Researcher: The target is a DUF3805 domain-containing protein from Flaviflexus.

Target sequence: MKRERTLWQGTLGNGHSLVVTKSFGWILDGDTKVKEWAWVNYASGTWEGEEGLFTAQAIADDVEDLHLQFPTESDLSIGLVLSDRIESSIVYQETAAVGEAGWVRVFVRRNPDGTMFTQSLGFNVDAVDRAELERIVLELETSVREAVGMPIG

Starting minibinder: MTLTEIFQAFRAALSAADDLEEVERARERFAADYEEWRRANGGGRYKLTVTPYPRRGETHYRVSQERLN

Backbone model:
Amino acid sequence: MKRERTLWQGTLGNGHSLVVTKSFGWILDGDTKVKEWAWVNYASGTWEGEEGLFTAQAIADDVEDLHLQFPTESDLSIGLVLSDRIESSIVYQETAAVGEAGWVRVFVRRNPDGTMFTQSLGFNVDAVDRAELERIVLELETSVREAVGMPIG
Amino acid sequence: MTLTEIFQAFRAALSAADDLEEVERARERFAADYEEWRRANGGGRYKLTVTPYPRRGETHYRVSQERLN
């Protein structure tokens, strides 16, 4: 069960409550939890100031991106709090260019229980040979593991 | 302080915060620093865009601003 303290709490544009903890966020409709996520599943949080929209890219292709609509004119610091939750789990990261305009990035992140793991994220990689892409990802994964002292493999 | 310095200080405080009270204190300091910056820069409204980027394995912020009035 989660034992984490609340770091921030507020109201979304539709009236639901948002609760933010170190490792998780969730949305409440009254007392009912209608959505929950772990920050480690996201990258690249962006705040659209006047719109009050926070968006974050999901790491895995089968996970929906995060879209949180706050009231318009909401305080900029809210977006930064959320972005920091995403970024705070990232221990280290490296990026390699692939193909003509694509890239691959590998993160080392920390789970709520303190254990570290790696994740990879690609951009514009559809035209890159799959075997070559896998080799580059493996090379980056090895590099980031060495940088932070994790076991290789 | 520059906007970049203000934002980096806020991130450091948020990363160190362990509860709602510590986060609120960090937000209050950020608001004060930003208001001081705004006064020093003409006192107008600004649209701010903040984008994280990696540098030497760590997260940094790029801040851009557009004067609205």
């Amino acid at each position: 069960m989660k034992r984490e303290r609340t770091l921030w709490q507020g109201t979304l544009g539709n009236g639901h409550s948002l609760v933010v903890t170190k490792s998780f966020g969730w949305i409440l409709d009254g007392d009912t939890k209608v959505k929950e996520w772990a920050w480690v599943n996201y990258a690249s949080g962006t705040w659209e100031g006047e719109e009050g929209l926070f968006t974050a890219q999901a790491i895995a292709d089968d996970v929906e991106d995060l879209h949180l609509q706050f009231p318009t004119e909401s305080d900029l610091s809210i977006g930064l709090v959320l972005s920091d939750r995403i970024e705070s789990s990232i221990v280290y990261q490296e990026t390699a260019a692939v193909g003509e305009a694509g890239w691959v990035r590998v993160f080392v992140r920390r789970n709520p229980d303190g254990t570290m793991f790696t994740q990879s994220l690609g951009f514009n990689v559809d035209a890159v040979d799959r075997a070559e892409l896998e080799r580059i990802v493996l090379e980056l994964e090895t590099s980031v593991r060495e940088a932070v002292g994790m076991p290789i493999g | 302080m520059t906007l970049t310095e203000i934002f980096q200080a806020f991130r450091a405080a948020l990363s160190a915060a362990d509860d709602l009270e510590e986060v609120e204190r960090a937000r209050e300091r950020f608001a004060a620093d930003y208001e001081e910056w705004r006064r020093a820069n003409g006192g107008g409204r600004y649209k701010l865009t903040v984008t994280p980027y990696p540098r030497r394995g760590e997260t940094h912020y790029r801040v851009s601003q557009e004067r609205l009035n």

Every structure and outcome here is a computed prediction, with no binding measurements behind it.

What does R11K do, in the binder's first helix?

Modeller: Predicted binding is essentially unchanged. R11 only grazes the target's D84 and E87, while lysine forms a salt bridge with D84. Nearby, the hydrogen bond to E87 passes from the binder's T59 to its Y61. These shifts bring no net benefit, so the starting design stays.

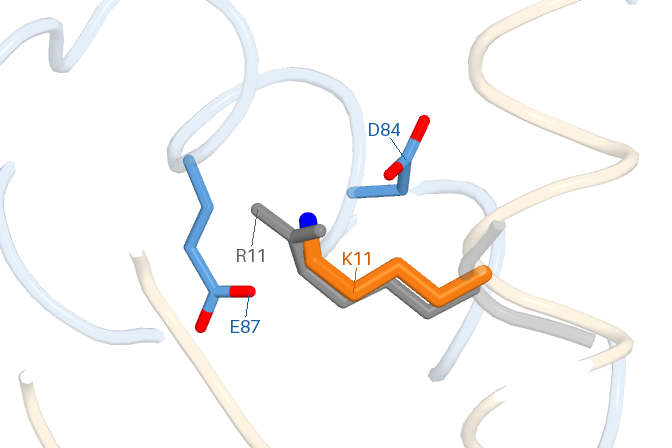
R11K beside target D84 and E87, with the old side chain gray, the new one orange and target residues blue. Dashes in these pictures mark polar contacts in a single prediction; the text follows the consensus of the predictions, so the two can differ.

Researcher: What about F10L in that helix, together with the loop swaps D19Q and R56L?

Modeller: This mutant is less likely to bind, by the model, and is dropped. Leucine keeps F10's contacts with target S77 and L80, though with a smaller side chain. Neutral Q19 loses the salt bridge to target R5, and L56 gives up a faint touch on Y92. The lost charge pair may matter, but the swaps can't be judged separately.

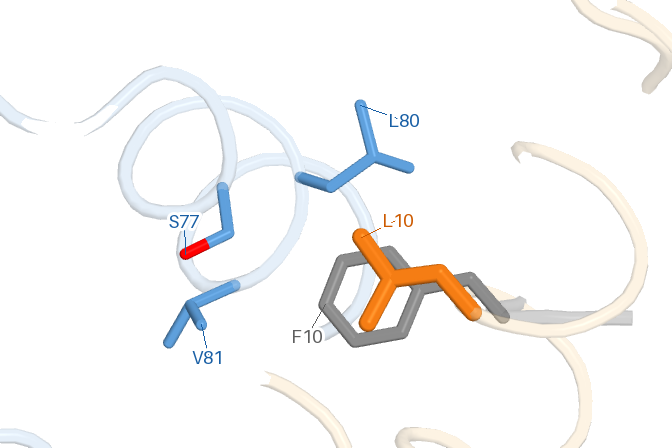
F10L with target S77, L80 and V81.

Researcher: And P54I, in the binder's first strand?

Modeller: It gives neither a predicted gain nor a loss. Proline rests against target Q93, and isoleucine reaches I90 as well. However, the binder's L48 and V50 slip away from target L76 and L80, which may offset the added contact. We stay with the starting design.

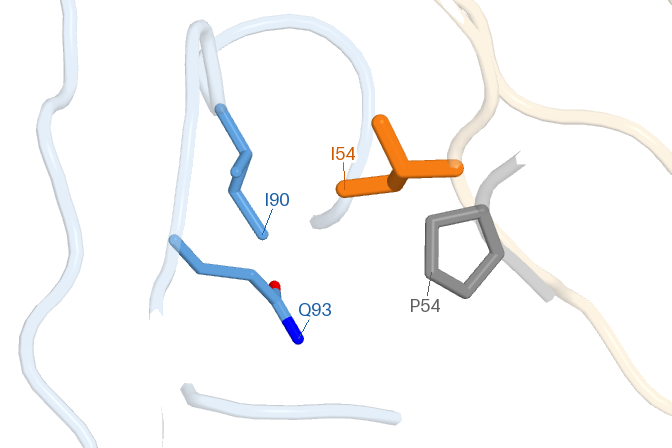
P54I near target I90 and Q93, with the old binder laid onto the new pose.

Researcher: Suppose P54I comes with L20A in the second helix and Q65P in the second strand?

Modeller: Predicted binding is improved, and this becomes the best design so far. A20 loses leucine's side-chain contact with target T6, but still touches L7 and keeps the backbone hydrogen bond to T6, which needs no large side chain. I54 lies against Q93, and position 65 has no lasting contact before or after. The contacts don't explain the gain, and since P54I alone was neutral, no single swap earns the credit.

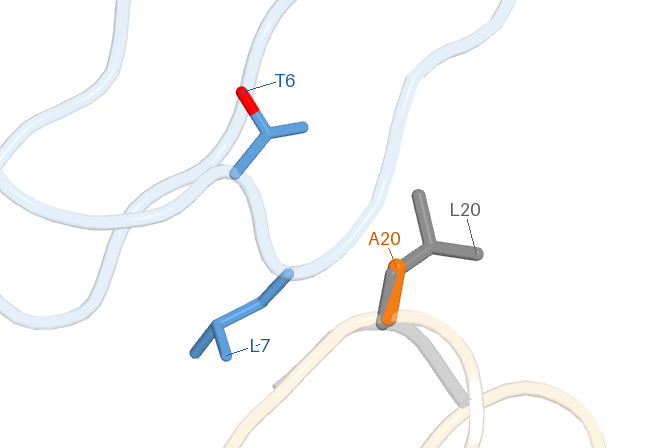
L20A next to target T6 and L7.

Researcher: How does that design take D19E, plus R27Y and F30I in the second helix?

Modeller: With a large predicted loss, so none of them is kept. D19 paired with target R5, and F30 touched S77. R27 lay against W8 and V81, formed a salt bridge with D75 and hydrogen-bonded to S77. The model can't place the mutant reliably, so its contacts are unknown. Tyrosine can't supply arginine's charge, which makes it a suspect, though the other swaps may contribute.

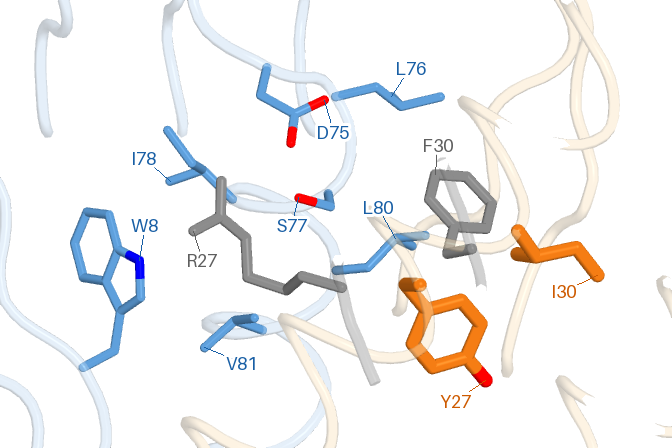
R27Y and F30I laid onto the earlier design's pose, near target W8, D75, L76, S77, L80 and V81.

Researcher: What happens with Q8N, in the first helix?

Modeller: The mutant is more likely to bind, by the model, and is now the best design so far. Neither glutamine nor the shorter asparagine holds a contact with the target, and the binder's S15 even loses its hydrogen bond to D84. The contacts offer no reason for this gain.

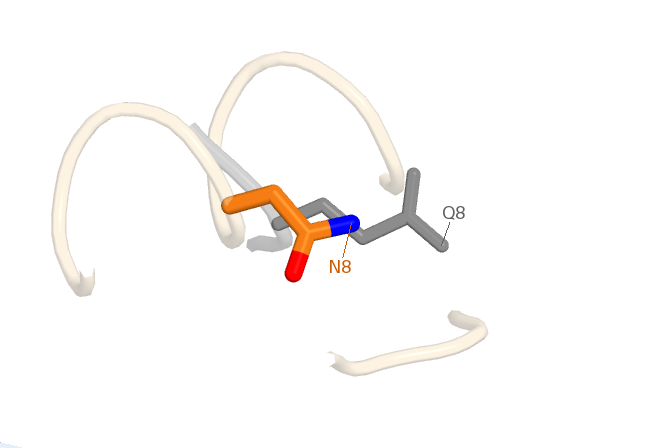
Q8N, with no target residue close enough to be drawn.

Researcher: What if the first strand takes I54R?

Modeller: Predicted binding is reduced, so isoleucine stays. Arginine retains the contact with target Q93 and adds I90, but the binder's Y61 loses its hydrogen bond to E87. A long, charged side chain may sit less well here and disturb the neighbouring strand.

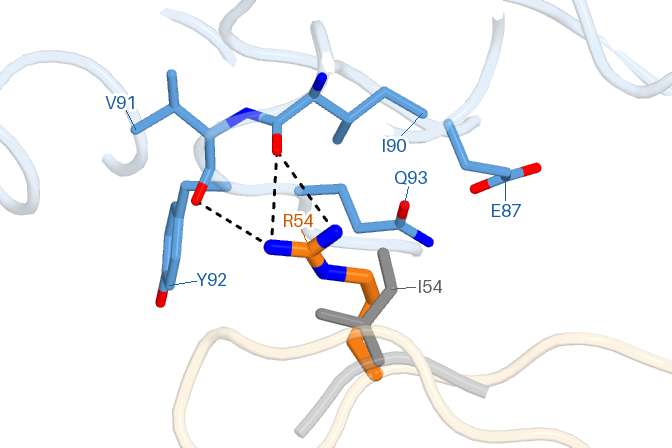
I54R with target E87, I90, V91, Y92 and Q93.

Researcher: And V50I, in the same strand?

Modeller: By the model, it is about as likely to bind as before, and is not adopted. V50 has no persistent target contact in this design, and isoleucine only brushes L76 and L80. One extra carbon seems too little to make useful packing.

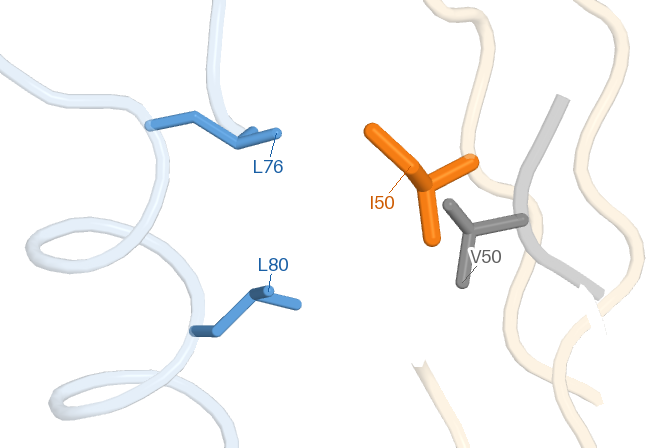
V50I near target L76 and L80.

Researcher: How about R11I, A20I and F30Y together, across both helices?

Modeller: That is a predicted loss, and all are discarded. I11 trades a faint touch on target D84 for contact with L80. I20 keeps the backbone bond to T6 and spreads over T6, L7, W8 and Q9. Y30 keeps S77 but loses phenylalanine's contacts with L76 and L80. Losing that hydrophobic packing could outweigh the additions, although this mutant can't separate the effects.

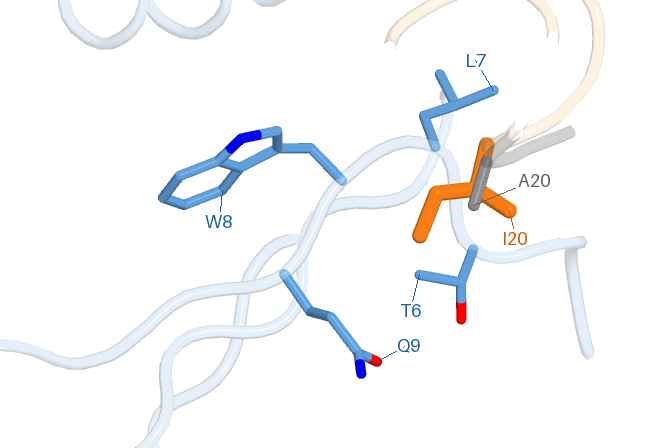
A20I against target T6, L7, W8 and Q9.

Researcher: What does R27W do by itself?

Modeller: Predicted binding is sharply reduced, and the swap is rejected. The model finds no dependable placement for the binder. Arginine's aliphatic stem lay along target W8 and V81 while its charged tip reached D75 and S77. Tryptophan offers plenty of hydrophobic surface, but it is bulky and cannot make the salt bridge, so both shape and charge probably matter.

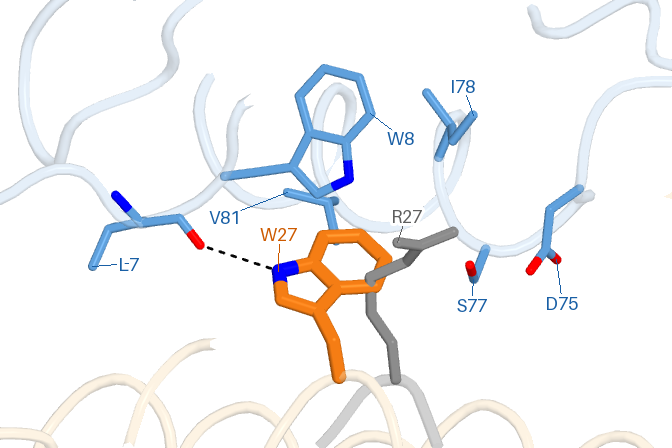
R27W among target L7, W8, D75, S77, I78 and V81.

Researcher: And F30Y by itself?

Modeller: The mutant is far less likely to bind, by the model, so F30 stays. Again the ring keeps target S77 and loses L76 and L80, and the binder's Y61 also loses its hydrogen bond to E87. Tyrosine adds only a hydroxyl, but a polar group is costly to bury beside leucines and may push the ring away. This swap could account for the loss seen when it came with R11I and A20I, although that loss was smaller.

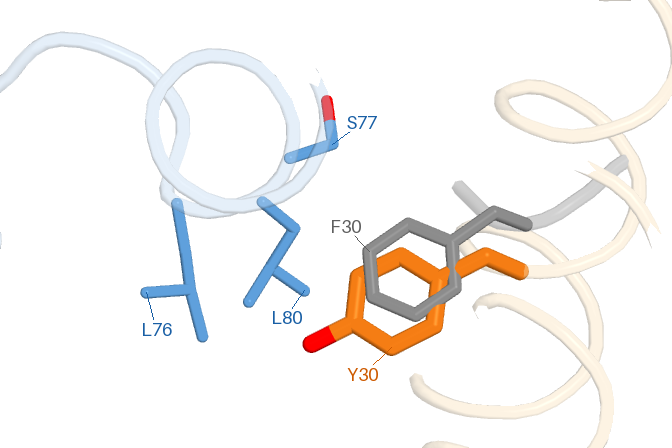
F30Y with target L76, S77 and L80.

Researcher: What about L48E, in the first strand?

Modeller: It brings a predicted loss and is set aside. Leucine and glutamate both just skim target L76, so the contacts alone don't explain it. A negative charge may be unwelcome beside that leucine, or the binder's own fold may rely on L48.

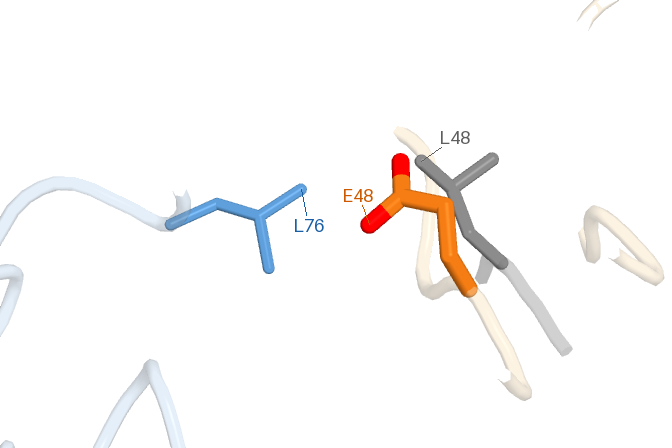
L48E beside target L76.

Researcher: How does F7K fare, in the first helix?

Modeller: Predicted binding is greatly reduced, and F7 is retained. Its ring covers target L76 and L80, whereas with lysine the binder's position becomes uncertain. The likely reason is that a flexible, charged side chain is a poor cover for these hydrophobic residues.

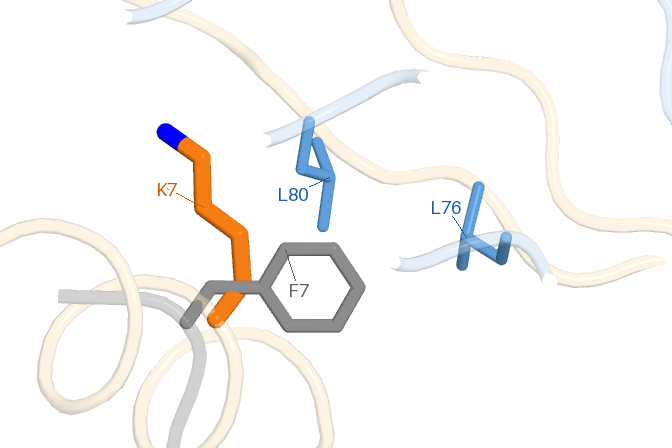
F7K near target L76 and L80.

Researcher: What does R11K do in the best design so far, which carries Q8N, L20A, P54I and Q65P?

Modeller: Here it gives a predicted gain and is carried forward. Where arginine hardly reaches target D84, lysine lies against it and forms salt bridges with both D84 and E87. The binder's S15 regains its hydrogen bond to D84, and Y61 settles against E87. In the starting design, where the swap was neutral, lysine paired only with D84. Its value seems to depend on whether the surrounding structure lets it reach both acids.

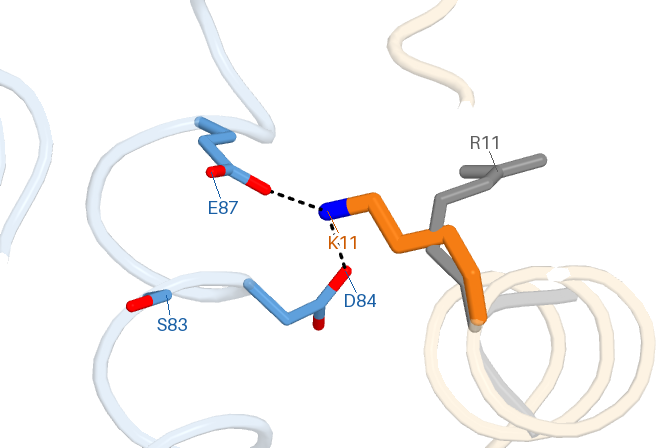
R11K with target S83, D84 and E87.

Researcher: And Y61F, in the second strand?

Modeller: That is a large predicted loss, so tyrosine stays. Y61 touches target L80 and E87 and hydrogen-bonds to E87. Without the hydroxyl, the ring loses that bond, leaves L80 and only grazes E87. The binder's I54 also comes away from V91 and Y92. Compare position 30: a hydroxyl appears harmful beside leucines, but valuable where a carboxylate can accept its hydrogen bond.

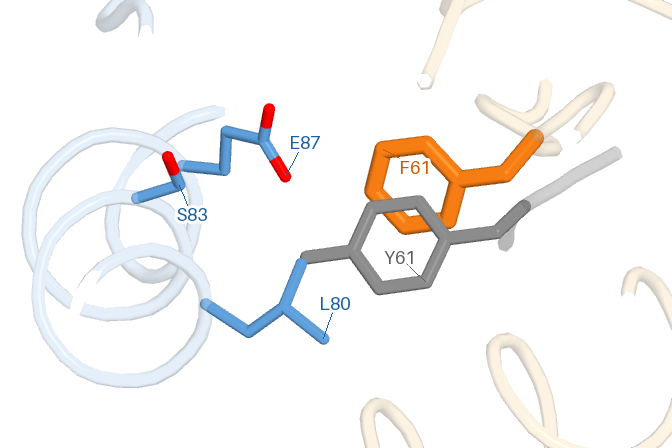
Y61F with target L80, S83 and E87.

Researcher: What about the loop swap A17V, combined with R27M and F30Y?

Modeller: This mutant is much less likely to bind, by the model, and is dropped. Position 17 stays marginal, with valine just brushing target K22. M27 lies against W8, S77 and V81, but lacks arginine's salt bridge to D75 and hydrogen bond to S77. Y30 once more loses L76 and L80, and A20's backbone bond to T6 goes too. Since F30Y was very damaging alone, methionine's share of the loss is unclear.

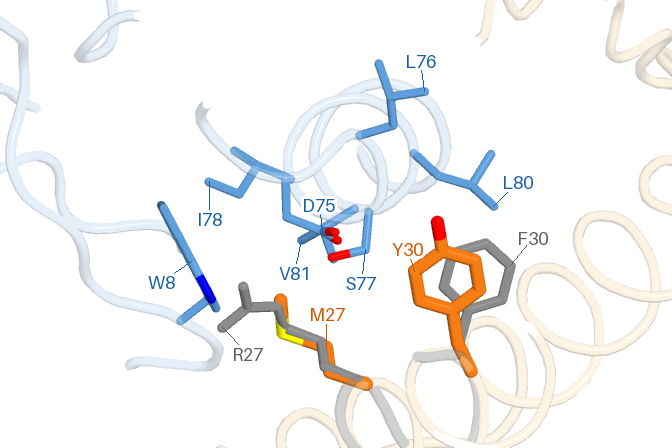
R27M and F30Y near target W8, D75, L76, S77, L80 and V81.

Researcher: How does I54R behave with K11 present?

Modeller: Predicted binding is strongly reduced, a larger drop than before, and I54 stays. Isoleucine now spans target V91, Y92 and Q93, while arginine holds only Q93. The binder's K11 and Y61 also lose their hold on E87. This design may simply have more to lose when the strand is disturbed.

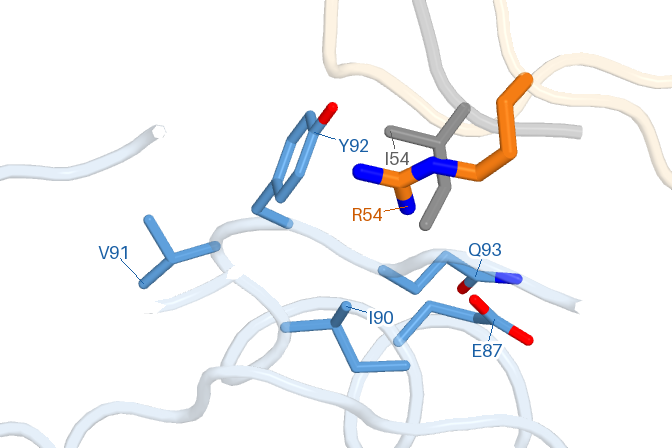
I54R near target E87, I90, V91, Y92 and Q93.

Researcher: And R27Y on its own?

Modeller: It causes a large predicted loss and is rejected. As with tryptophan, the model cannot settle on a bound arrangement. Tyrosine can donate a hydrogen bond, but its rigid, neutral ring apparently can't replace a side chain that follows target W8 and V81 and then bonds to D75 and S77. This swap could have been enough to undo the mutant that also carried D19E and F30I.

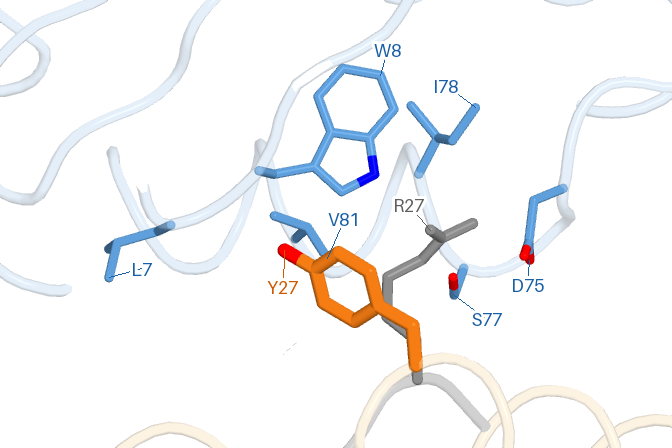
R27Y among target L7, W8, D75, S77, I78 and V81.

Researcher: What does F10H do, in the first helix?

Modeller: The binder becomes far less likely to bind, by the model, so F10 remains. Phenylalanine touches target S77 and L80, while histidine keeps only L80. The binder's Y61 also loses L80, and I54 loses V91. A smaller, more polar ring probably fills this hydrophobic site poorly.

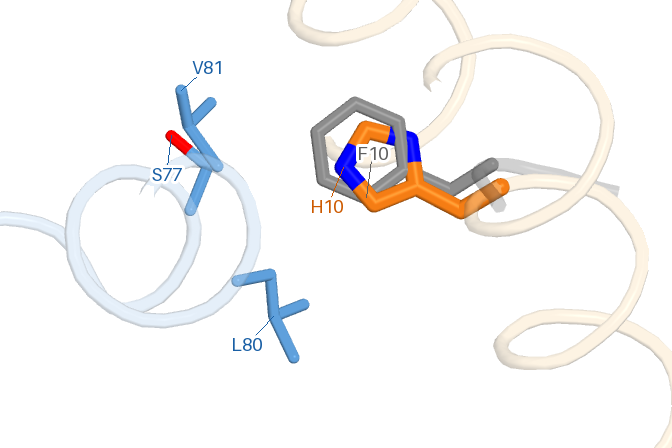
F10H with target S77, L80 and V81.

Researcher: Which design is best overall?

Modeller: The one carrying Q8N, R11K, L20A, P54I and Q65P. Its predicted binding is greatly improved over the start, and the model is confident of its interface.

Final sequence: MTLTEIFNAFKAALSAADDAEEVERARERFAADYEEWRRANGGGRYKLTVTPYIRRGETHYRVSPERLN

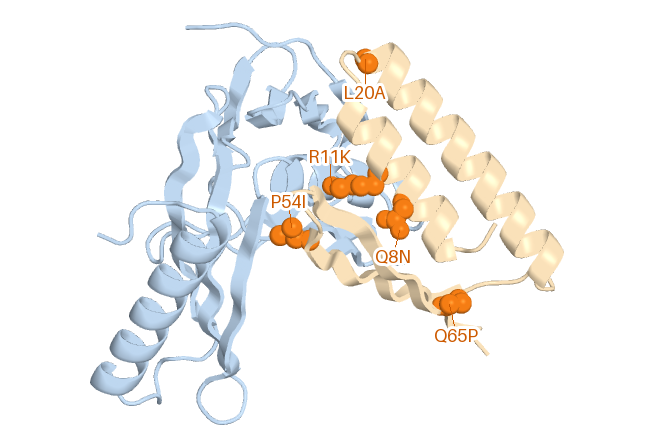
The whole final complex, with the target pale blue, the binder pale orange and the side chains that differ from the start as orange spheres.

Researcher: So what does this target want from a binder?

Modeller: The predictions favor a hydrophobic cover for the target's helical surface at L76, S77, L80 and V81, supplied by the binder's F7, F10, F30 and L14. Around it, they favor well-placed polar partners: R27 for target D75 and S77, K11 for D84 and E87, and the hydroxyl of Y61 for E87.

At the edges, they favor isoleucine over arginine at binder position 54, against target V91, Y92 and Q93. Alanine is enough at position 20, where the backbone bonds to T6. The binder's S15, D18 and R45 also pair with target D84, K22 and E50, though no swap tests them. N8 and P65 are kept without touching the target, so they say little about its surface.

The predictions argue against charged or more polar side chains at binder positions 7, 10, 30 and 48, aromatic rings in place of R27, and removal of the hydroxyl at 61. They favor matching each side chain's chemistry to its neighbours on the target over simply adding contacts.